Sixteen Swaps on a Helical Binder for a VapC ToxinThe surface that this binder covers is mostly helical and mostly greasy, with charged residues around it. The target is a VapC family toxin from bacteria, the toxin half of a type II toxin-antitoxin system; proteins of this family are typically RNA-cutting enzymes. The binder is a small protein of 63 residues folded into three helices. The two sequences are as follows.

Target: MMILIDSNIIIYAASGKFPALVEWMAEQNLAVSAISVLEVLGYHKLHISEKKELENLFAQITVLYPGAEVFRLAIKLRQERRISIGDALIAATALNETIALATHNTVDFSWINGLEIIDPLKHEAH

Starting binder: FLLFAVTLALNKLRFVRDNAPPGERRRLRREVMEMYRRMVEEFYRNAGEEGRRHREFIEHFLR

A model of the two together, with the target as the first chain:
């Protein structure tokens, strides 16, 4: 059973401050949107060693590329409420794959009907 | 370095999940997480340029 993570989950893990998140990630079959890969690897101040390390990390995660149906869903989401292009595509990817979205920013997605949301950092907070 | 530590921990945790003898899985997972925590501590103890650059990377994405 696959779970989609947003880019911030990767960044939280990289901070070193959330060891239980890393443990949780190891227990899951993870996916990430290609939009999230673009956001992180496309950062213009990314040092070459960080890029290589991120490429290795992403190689262990299923990367989902948005097709036309994902774009149609994202368009509908953006017509319903203000949401960034990236967040709309991430949510649409999870809906299209019928999988949960793991994010710490649950408020930005909670209005979306049919989307299962998990906060893997909240589970660790207790 | 912290990204490498994450990747290493994930690989070792998954190896333990898939290969650890019954009854040793919890202990081996704990050992992996202890290794990970020590790597994190060592990284942050180093207050050099790599540490500053890493914080800028984190802050850029998490605002």
């Amino acid at each position: 059973m696959m779970i989609l993570i947003d880019s911030n989950i990767i960044i939280y893990a990289a901070s070193g401050k959330f060891p239980a998140l890393v443990e949780w990630m190891a227990e899951q079959n993870l996916a990430v949107s290609a939009i999230s890969v673009l956001e992180v690897l496309g950062y213009h101040k990314l040092h070459i060693s960080e890029k290589k390390e991120l490429e290795n990390l992403f190689a262990q995660i299923t990367v989902l590329y948005p097709g036309a149906e994902v774009f149609r869903l994202a368009i509908k989401l953006r017509q319903e409420r203000r949401i960034s292009i990236g967040d709309a595509l991430i949510a649409a990817t999870a809906l299209n794959e019928t999988i949960a979205l793991a994010t710490h920013n649950t408020v930005d997605f909670s209005w979306i009907n049919g989307l299962e949301i998990i906060d893997p950092l909240k589970h660790e907070a207790h | 370095f912290l990204l490498f530590a994450v990747t290493l921990a994930l690989n070792k945790l998954r190896f333990v999940r898939d290969n650890a003898p019954p009854g040793e899985r919890r202990r081996l997972r704990r050992e992996v997480m202890e290794m990970y925590r020590r790597m994190v501590e060592e990284f942050y103890r180093n207050a050099g340029e790599e540490g500053r650059r890493h914080r800028e990377f984190i802050e850029h994405f998490l605002r």

On the target, one part of the site runs from N8 through I11, A14 and S15 to P19, V22 and A26. Another runs from E39 and V40 through the loop Y43 to H47, then along a helix carrying E50, E53, L54, L57 and Q60. The binder's helix 1 lies against V22, M25 and A26 and also reaches E53 and L54. Helix 2 meets A13, S15, G16, P19 and E23. Helix 3 covers I11, V40 and Y43, with F57 and F61 supplying much of its greasy surface.

Both the structures and the effects described here are computed, not measured in an experiment. Each mutant is compared with the working design, which is the best version so far, and replaces it only if it is predicted to be better. For each one, try to guess the result from the chemistry before reading on.

The first mutant is H54N. In the starting design, H54 sits in helix 3 of the binder, where its side chain hydrogen-bonds to the backbone of the target's A14 and also rests against that residue. The swap is predicted to impair binding, so H54 stays. N54 makes only slight contact with A14 and S15. The neighboring R53 picks up a salt bridge with the target's E50, but this does not rescue the mutant. Asparagine is polar too, but it is smaller than histidine, and it probably falls short of the contact that H54 makes.

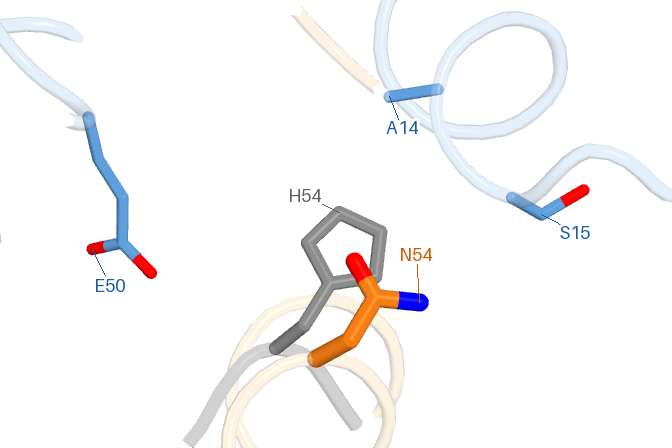
Close-up of H54N, with the old side chain in gray, the new one in orange and target residues A14, S15 and E50 in blue. In every panel, a dashed line is a polar contact in that particular model; the description keeps to bonds found in a majority of the models.

Next comes L62P, close to the end of the binder's chain. L62 lies in helix 3 and packs against N8, I11 and Y12 of the target. Proline here is predicted to be tolerated, with affinity about the same, and the working design does not change. P62 leaves the old neighbors and rests on the target's Y43 instead. Proline usually disturbs a helix, but this close to the chain's end there is little helix left to disturb, which may be why the cost is not seen.

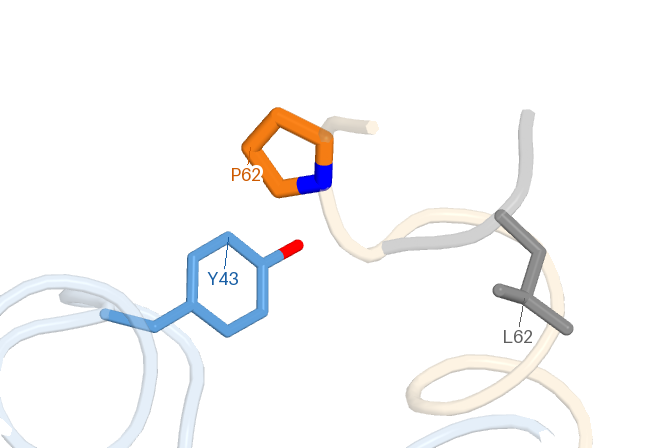
Close-up of L62P, with the old binder laid onto the new pose and target residue Y43 shown.

L3D puts a negative charge in helix 1. L3 packs against the target's A14, E50, E53 and L54, a mixture of greasy and acidic neighbors. The predicted effect is neutral, and L3 is kept. D3 still touches E53 and L54, but it now sits near two glutamates of like charge. That should be unfavorable, so the lack of a penalty is surprising, and the contacts do not explain it.

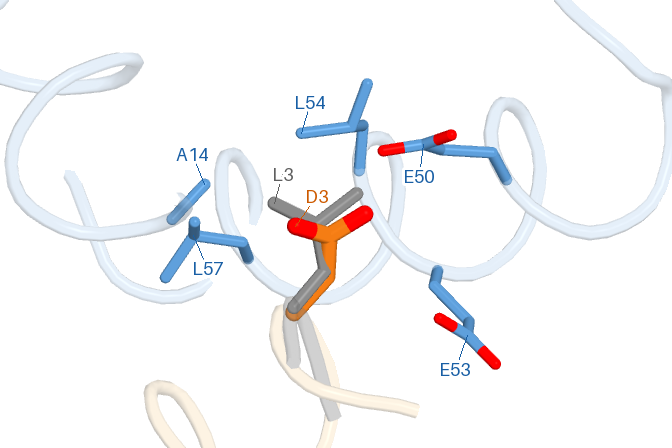
Close-up of L3D, with target residues A14, E50, E53, L54 and L57.

V40L is a small change in size within helix 2, where V40 packs against the target's G16. Predicted affinity decreases, and valine remains in the working design. L40 still packs against G16, so the direct contact survives. Elsewhere, H54 no longer packs against A14, and the backbone hydrogen bond from F1 to E53 is gone. Leucine is slightly larger than valine, and the extra bulk may be unwelcome here.

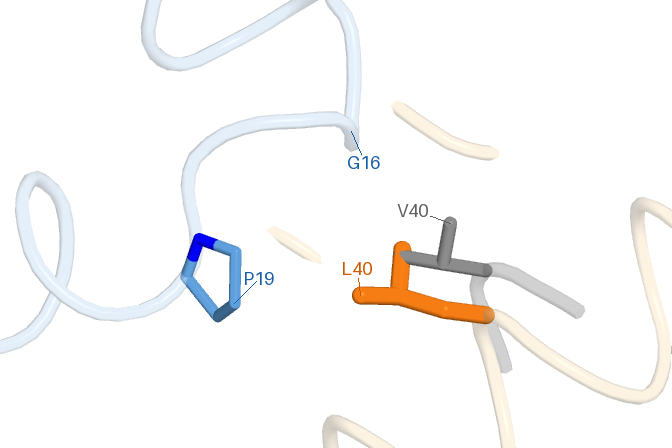
Close-up of V40L, with target residues G16 and P19.

F61Y adds a hydroxyl group to an aromatic ring in helix 3. F61 packs against I11, E39, V40 and Y43 of the target. The swap brings a predicted loss, and phenylalanine stays. Y61 keeps its packing on I11, V40 and Y43 and gains a hydrogen bond to the backbone of V40, but it no longer packs against E39. At the same time, F57 loses its contact with Y43. The new hydrogen bond evidently does not make up for the rest, though the contacts do not show which change matters most.

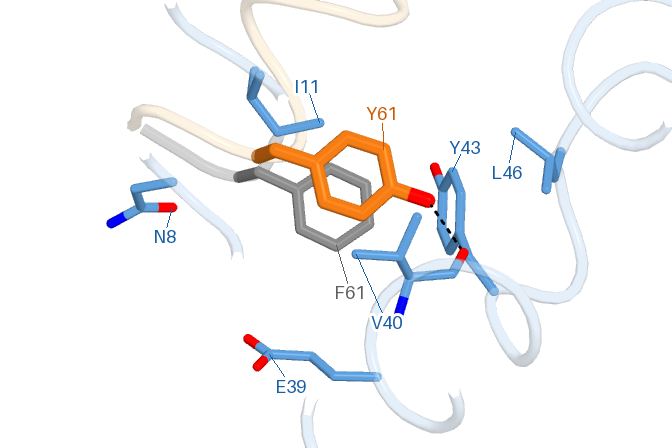
Close-up of F61Y, with target residues N8, I11, E39, V40, Y43 and L46.

Y44L replaces a polar aromatic residue with a greasy one in helix 2. The side chain of Y44 hydrogen-bonds to the backbone of the target's S15. The change is predicted to be harmful, and the working design keeps its tyrosine. L44 has no lasting contact with the target. R53 gains a salt bridge with E50, yet the prediction still falls. A leucine side chain cannot form a hydrogen bond, so the link to S15 has nothing to replace it.

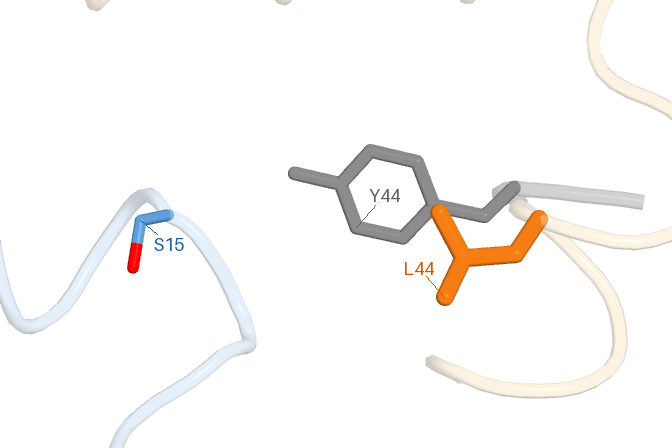
Close-up of Y44L, with target residue S15.

L10I exchanges one greasy side chain for another of the same size but a different shape. L10, in helix 1, packs against V22, M25 and A26 of the target. The swap is predicted to be advantageous, and I10 is carried forward. I10 keeps M25 and A26 but gives up V22, which the binder's V6 now covers. R14 also forms hydrogen bonds to the backbone of A26 and Q28. The gain may therefore come from the way the neighbors settle around the branched side chain, more than from I10's own contacts.

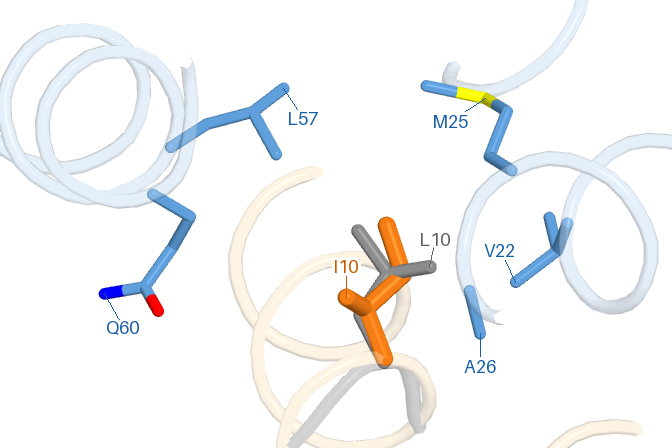
Close-up of L10I, with target residues V22, M25, A26, L57 and Q60.

H60Y goes into helix 3, where H60 packs against the target's Y43. It is predicted to improve binding, so the working design now holds Y60 as well as I10. Y60 still packs against Y43 and also reaches H44. R53 gains hydrogen bonds to H47 and to the backbone of K45. Tyrosine has a larger aromatic ring than histidine, which probably suits a loop that offers an aromatic partner.

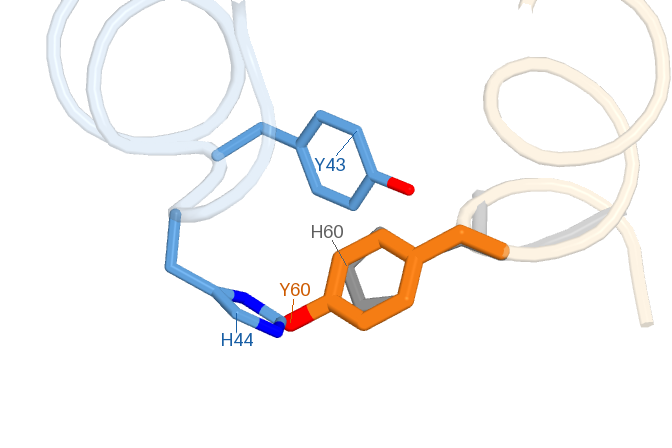
Close-up of H60Y, with target residues Y43 and H44.

F61I returns to a position already seen, this time removing the ring. In the working design, F61 packs against I11, E39, V40 and Y43. The predicted loss is large, and phenylalanine is retained. I61 keeps I11 and E39 but no longer packs against V40 or Y43. F57 also loses its contact with L54. Isoleucine is greasy but smaller and not aromatic, so it likely leaves part of this surface uncovered.

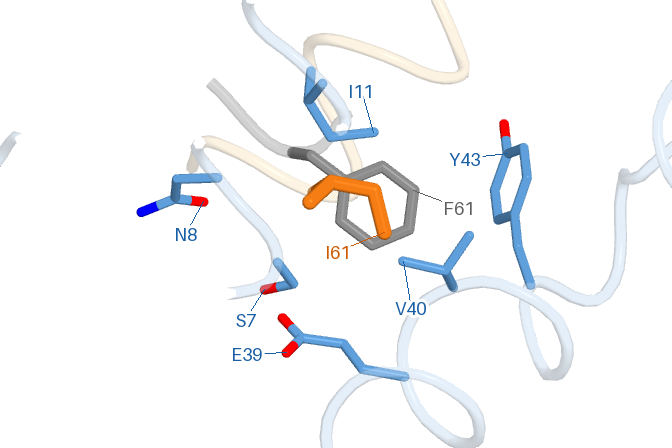
Close-up of F61I, with target residues S7, N8, I11, E39, V40 and Y43.

E56Q removes a charge while nearly preserving the size of the side chain. E56, in helix 3, forms a salt bridge with the target's K45. This mutant is predicted to bind less well, and E56 is kept. Q56 makes only a passing contact with Y43, and R53 loses its hydrogen bonds to H47 and to the backbone of K45. Glutamine is neutral and cannot form a salt bridge with lysine, which is the likeliest reason for the loss.

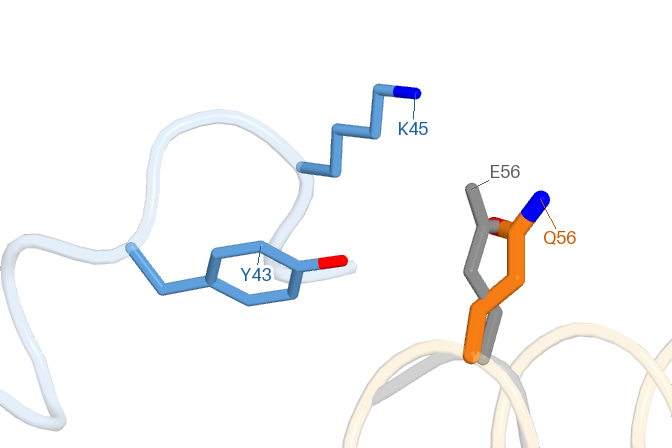
Close-up of E56Q, with target residues Y43 and K45.

F57Q places a polar side chain in a greasy part of helix 3. F57 packs against I11, V40, Y43, L46 and L54 of the target. The swap is predicted to be very damaging, and it is not adopted. Q57 still packs against Y43 and gains a hydrogen bond to E50, but its contacts with the other greasy residues are gone, as is the salt bridge between E56 and K45. One polar bond seems a poor exchange for so much hydrophobic packing.

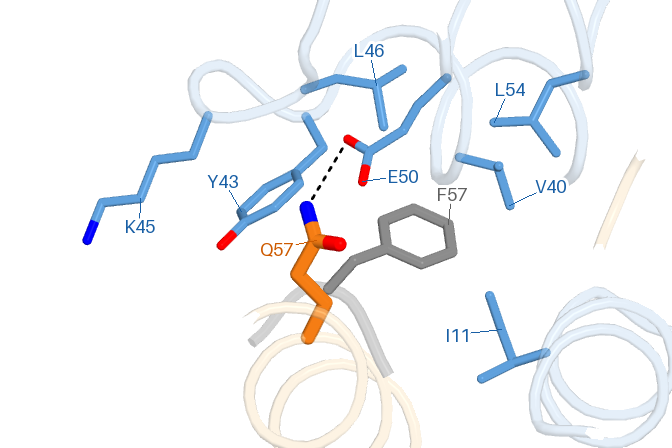
Close-up of F57Q, with target residues I11, V40, Y43, K45, L46, E50 and L54.

L3I returns to the position where aspartate was tried. In the working design, L3 packs against A14, E53 and L54 of the target. Predicted affinity increases, and I3 joins I10 and Y60. I3 gives up A14 but keeps E53 and L54 and adds L57. The next residue, F4, now packs against E53 and forms a backbone hydrogen bond to it. Isoleucine stays greasy where aspartate brought a charge, which fits its contact with L54 and L57, although R53 loses its hydrogen bonds to K45 and H47 in this model.

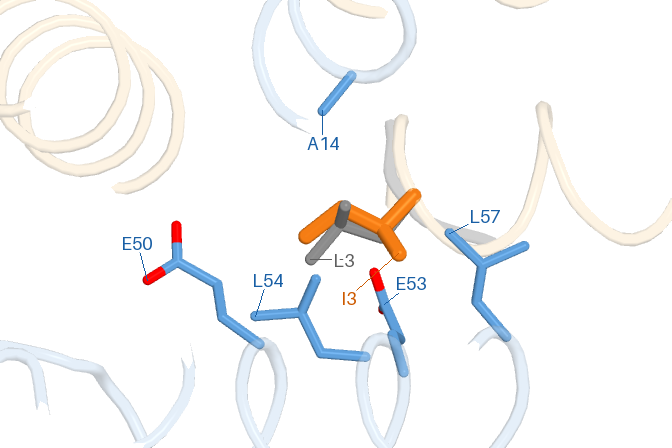
Close-up of L3I, with target residues A14, E50, E53, L54 and L57.

F61H tests the same helix 3 position with a smaller, more polar ring. F61 still packs against I11, E39, V40 and Y43. The swap is predicted to be harmless but brings no improvement, so phenylalanine remains. H61 packs against I11 and E39 only, the same partners that I61 had in the much weaker mutant. One possible reading is that an aromatic ring is worth something here beyond its listed contacts, but the predicted loss with Y61 shows that a ring alone is not enough.

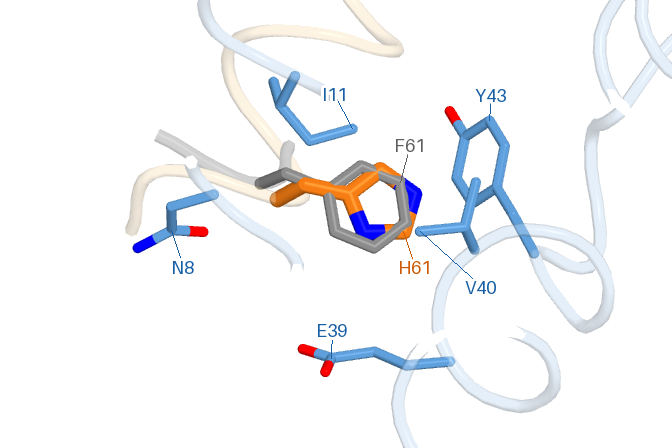
Close-up of F61H, with target residues N8, I11, E39, V40 and Y43.

N11S shortens a polar side chain in helix 1. N11 hydrogen-bonds to the target's Q60. Predicted affinity barely moves, and the asparagine stays. S11 has no lasting contact with the target, while Y60 regains its packing on H44. The hydrogen bond to Q60 therefore seems to contribute little overall, perhaps because the shorter serine gives up little else.

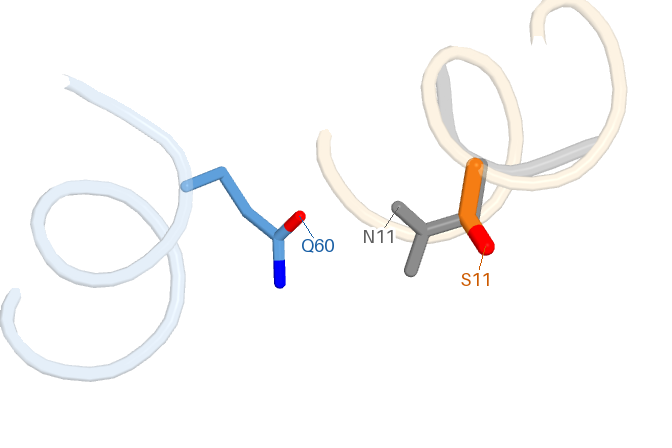
Close-up of N11S, with target residue Q60.

F1G strips the side chain from the first residue of the binder, in the loop before helix 1. F1 touches the target only through its backbone, which hydrogen-bonds to E53. The swap is predicted to be helpful, and G1 enters the working design. The backbone hydrogen bond to E53 is still there. Since the phenylalanine side chain made no contact of its own, removing it gives up nothing visible at the interface, but the contacts do not show where the gain comes from.

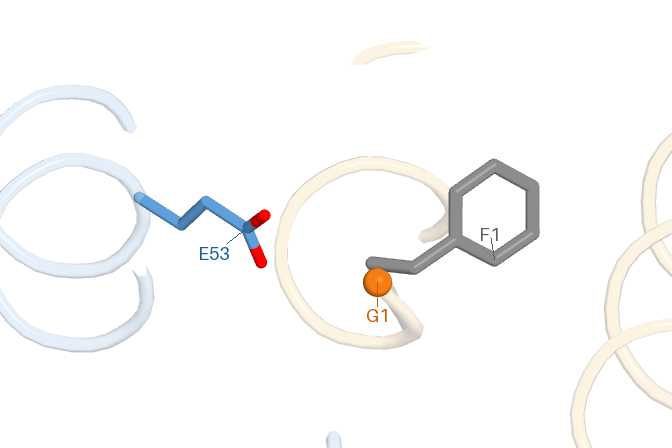
Close-up of F1G, with target residue E53.

F4Y adds a hydroxyl group to a ring in helix 1. F4 packs against the target's E53 and forms a backbone hydrogen bond to it. The prediction is essentially unchanged, and F4 is kept. Y4 makes the same contacts with E53, and Y60 again packs against H44. The added hydroxyl finds no partner on the target, which fits the neutral result.

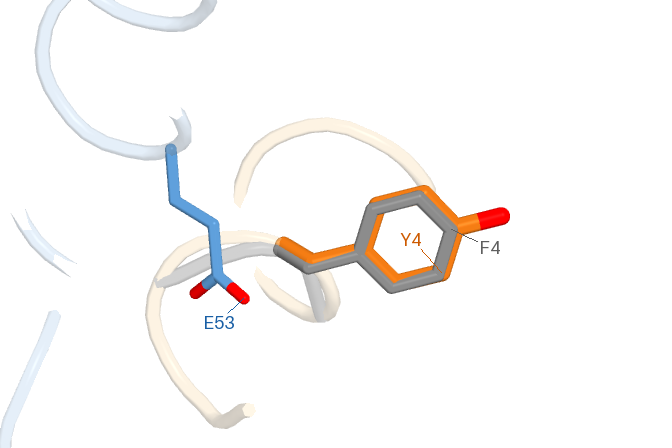
Close-up of F4Y, with target residue E53.

The best design overall is thus the working design with F1G, L3I, L10I and H60Y together. It is predicted to be far better than the starting binder, and its modelled pose is a confident one.

Final binder: GLIFAVTLAINKLRFVRDNAPPGERRRLRREVMEMYRRMVEEFYRNAGEEGRRHREFIEYFLR

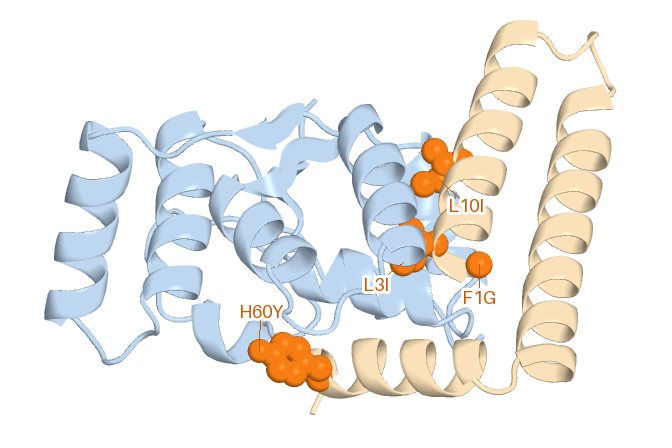
The whole final complex, with the target in pale blue, the binder in pale orange and the side chains that differ from the start as orange spheres.

What, then, does this target want from a binder? The predictions favor a large greasy aromatic residue at position 57, facing I11, V40, Y43, L46 and L54, and they warn strongly against a polar side chain there. Position 61 favors phenylalanine: histidine is tolerated, tyrosine costs something and isoleucine costs a great deal. At position 60, tyrosine suits the target's Y43 better than histidine does.

A few polar contacts also matter. The predictions favor a negative charge at position 56 to pair with K45, a histidine at 54 to reach the backbone of A14, and a tyrosine at 44 to reach the backbone of S15. By contrast, the hydrogen bond from N11 to Q60 looks dispensable.

In helix 1, isoleucine is favored over leucine at positions 3 and 10, but this is no general rule, since isoleucine does badly at 61. Position 3 even accepts aspartate without a predicted loss, despite the acidic residues nearby. Position 1 needs only its backbone, and glycine is preferred there to phenylalanine. Valine is the safer choice at 40, beside G16. Positions 4 and 62 each tolerate the one swap tried. The things to avoid are losing the greasy cover over I11, V40 and Y43, neutralizing the partner of K45, and giving up the side chains that reach the backbone of A14 and S15.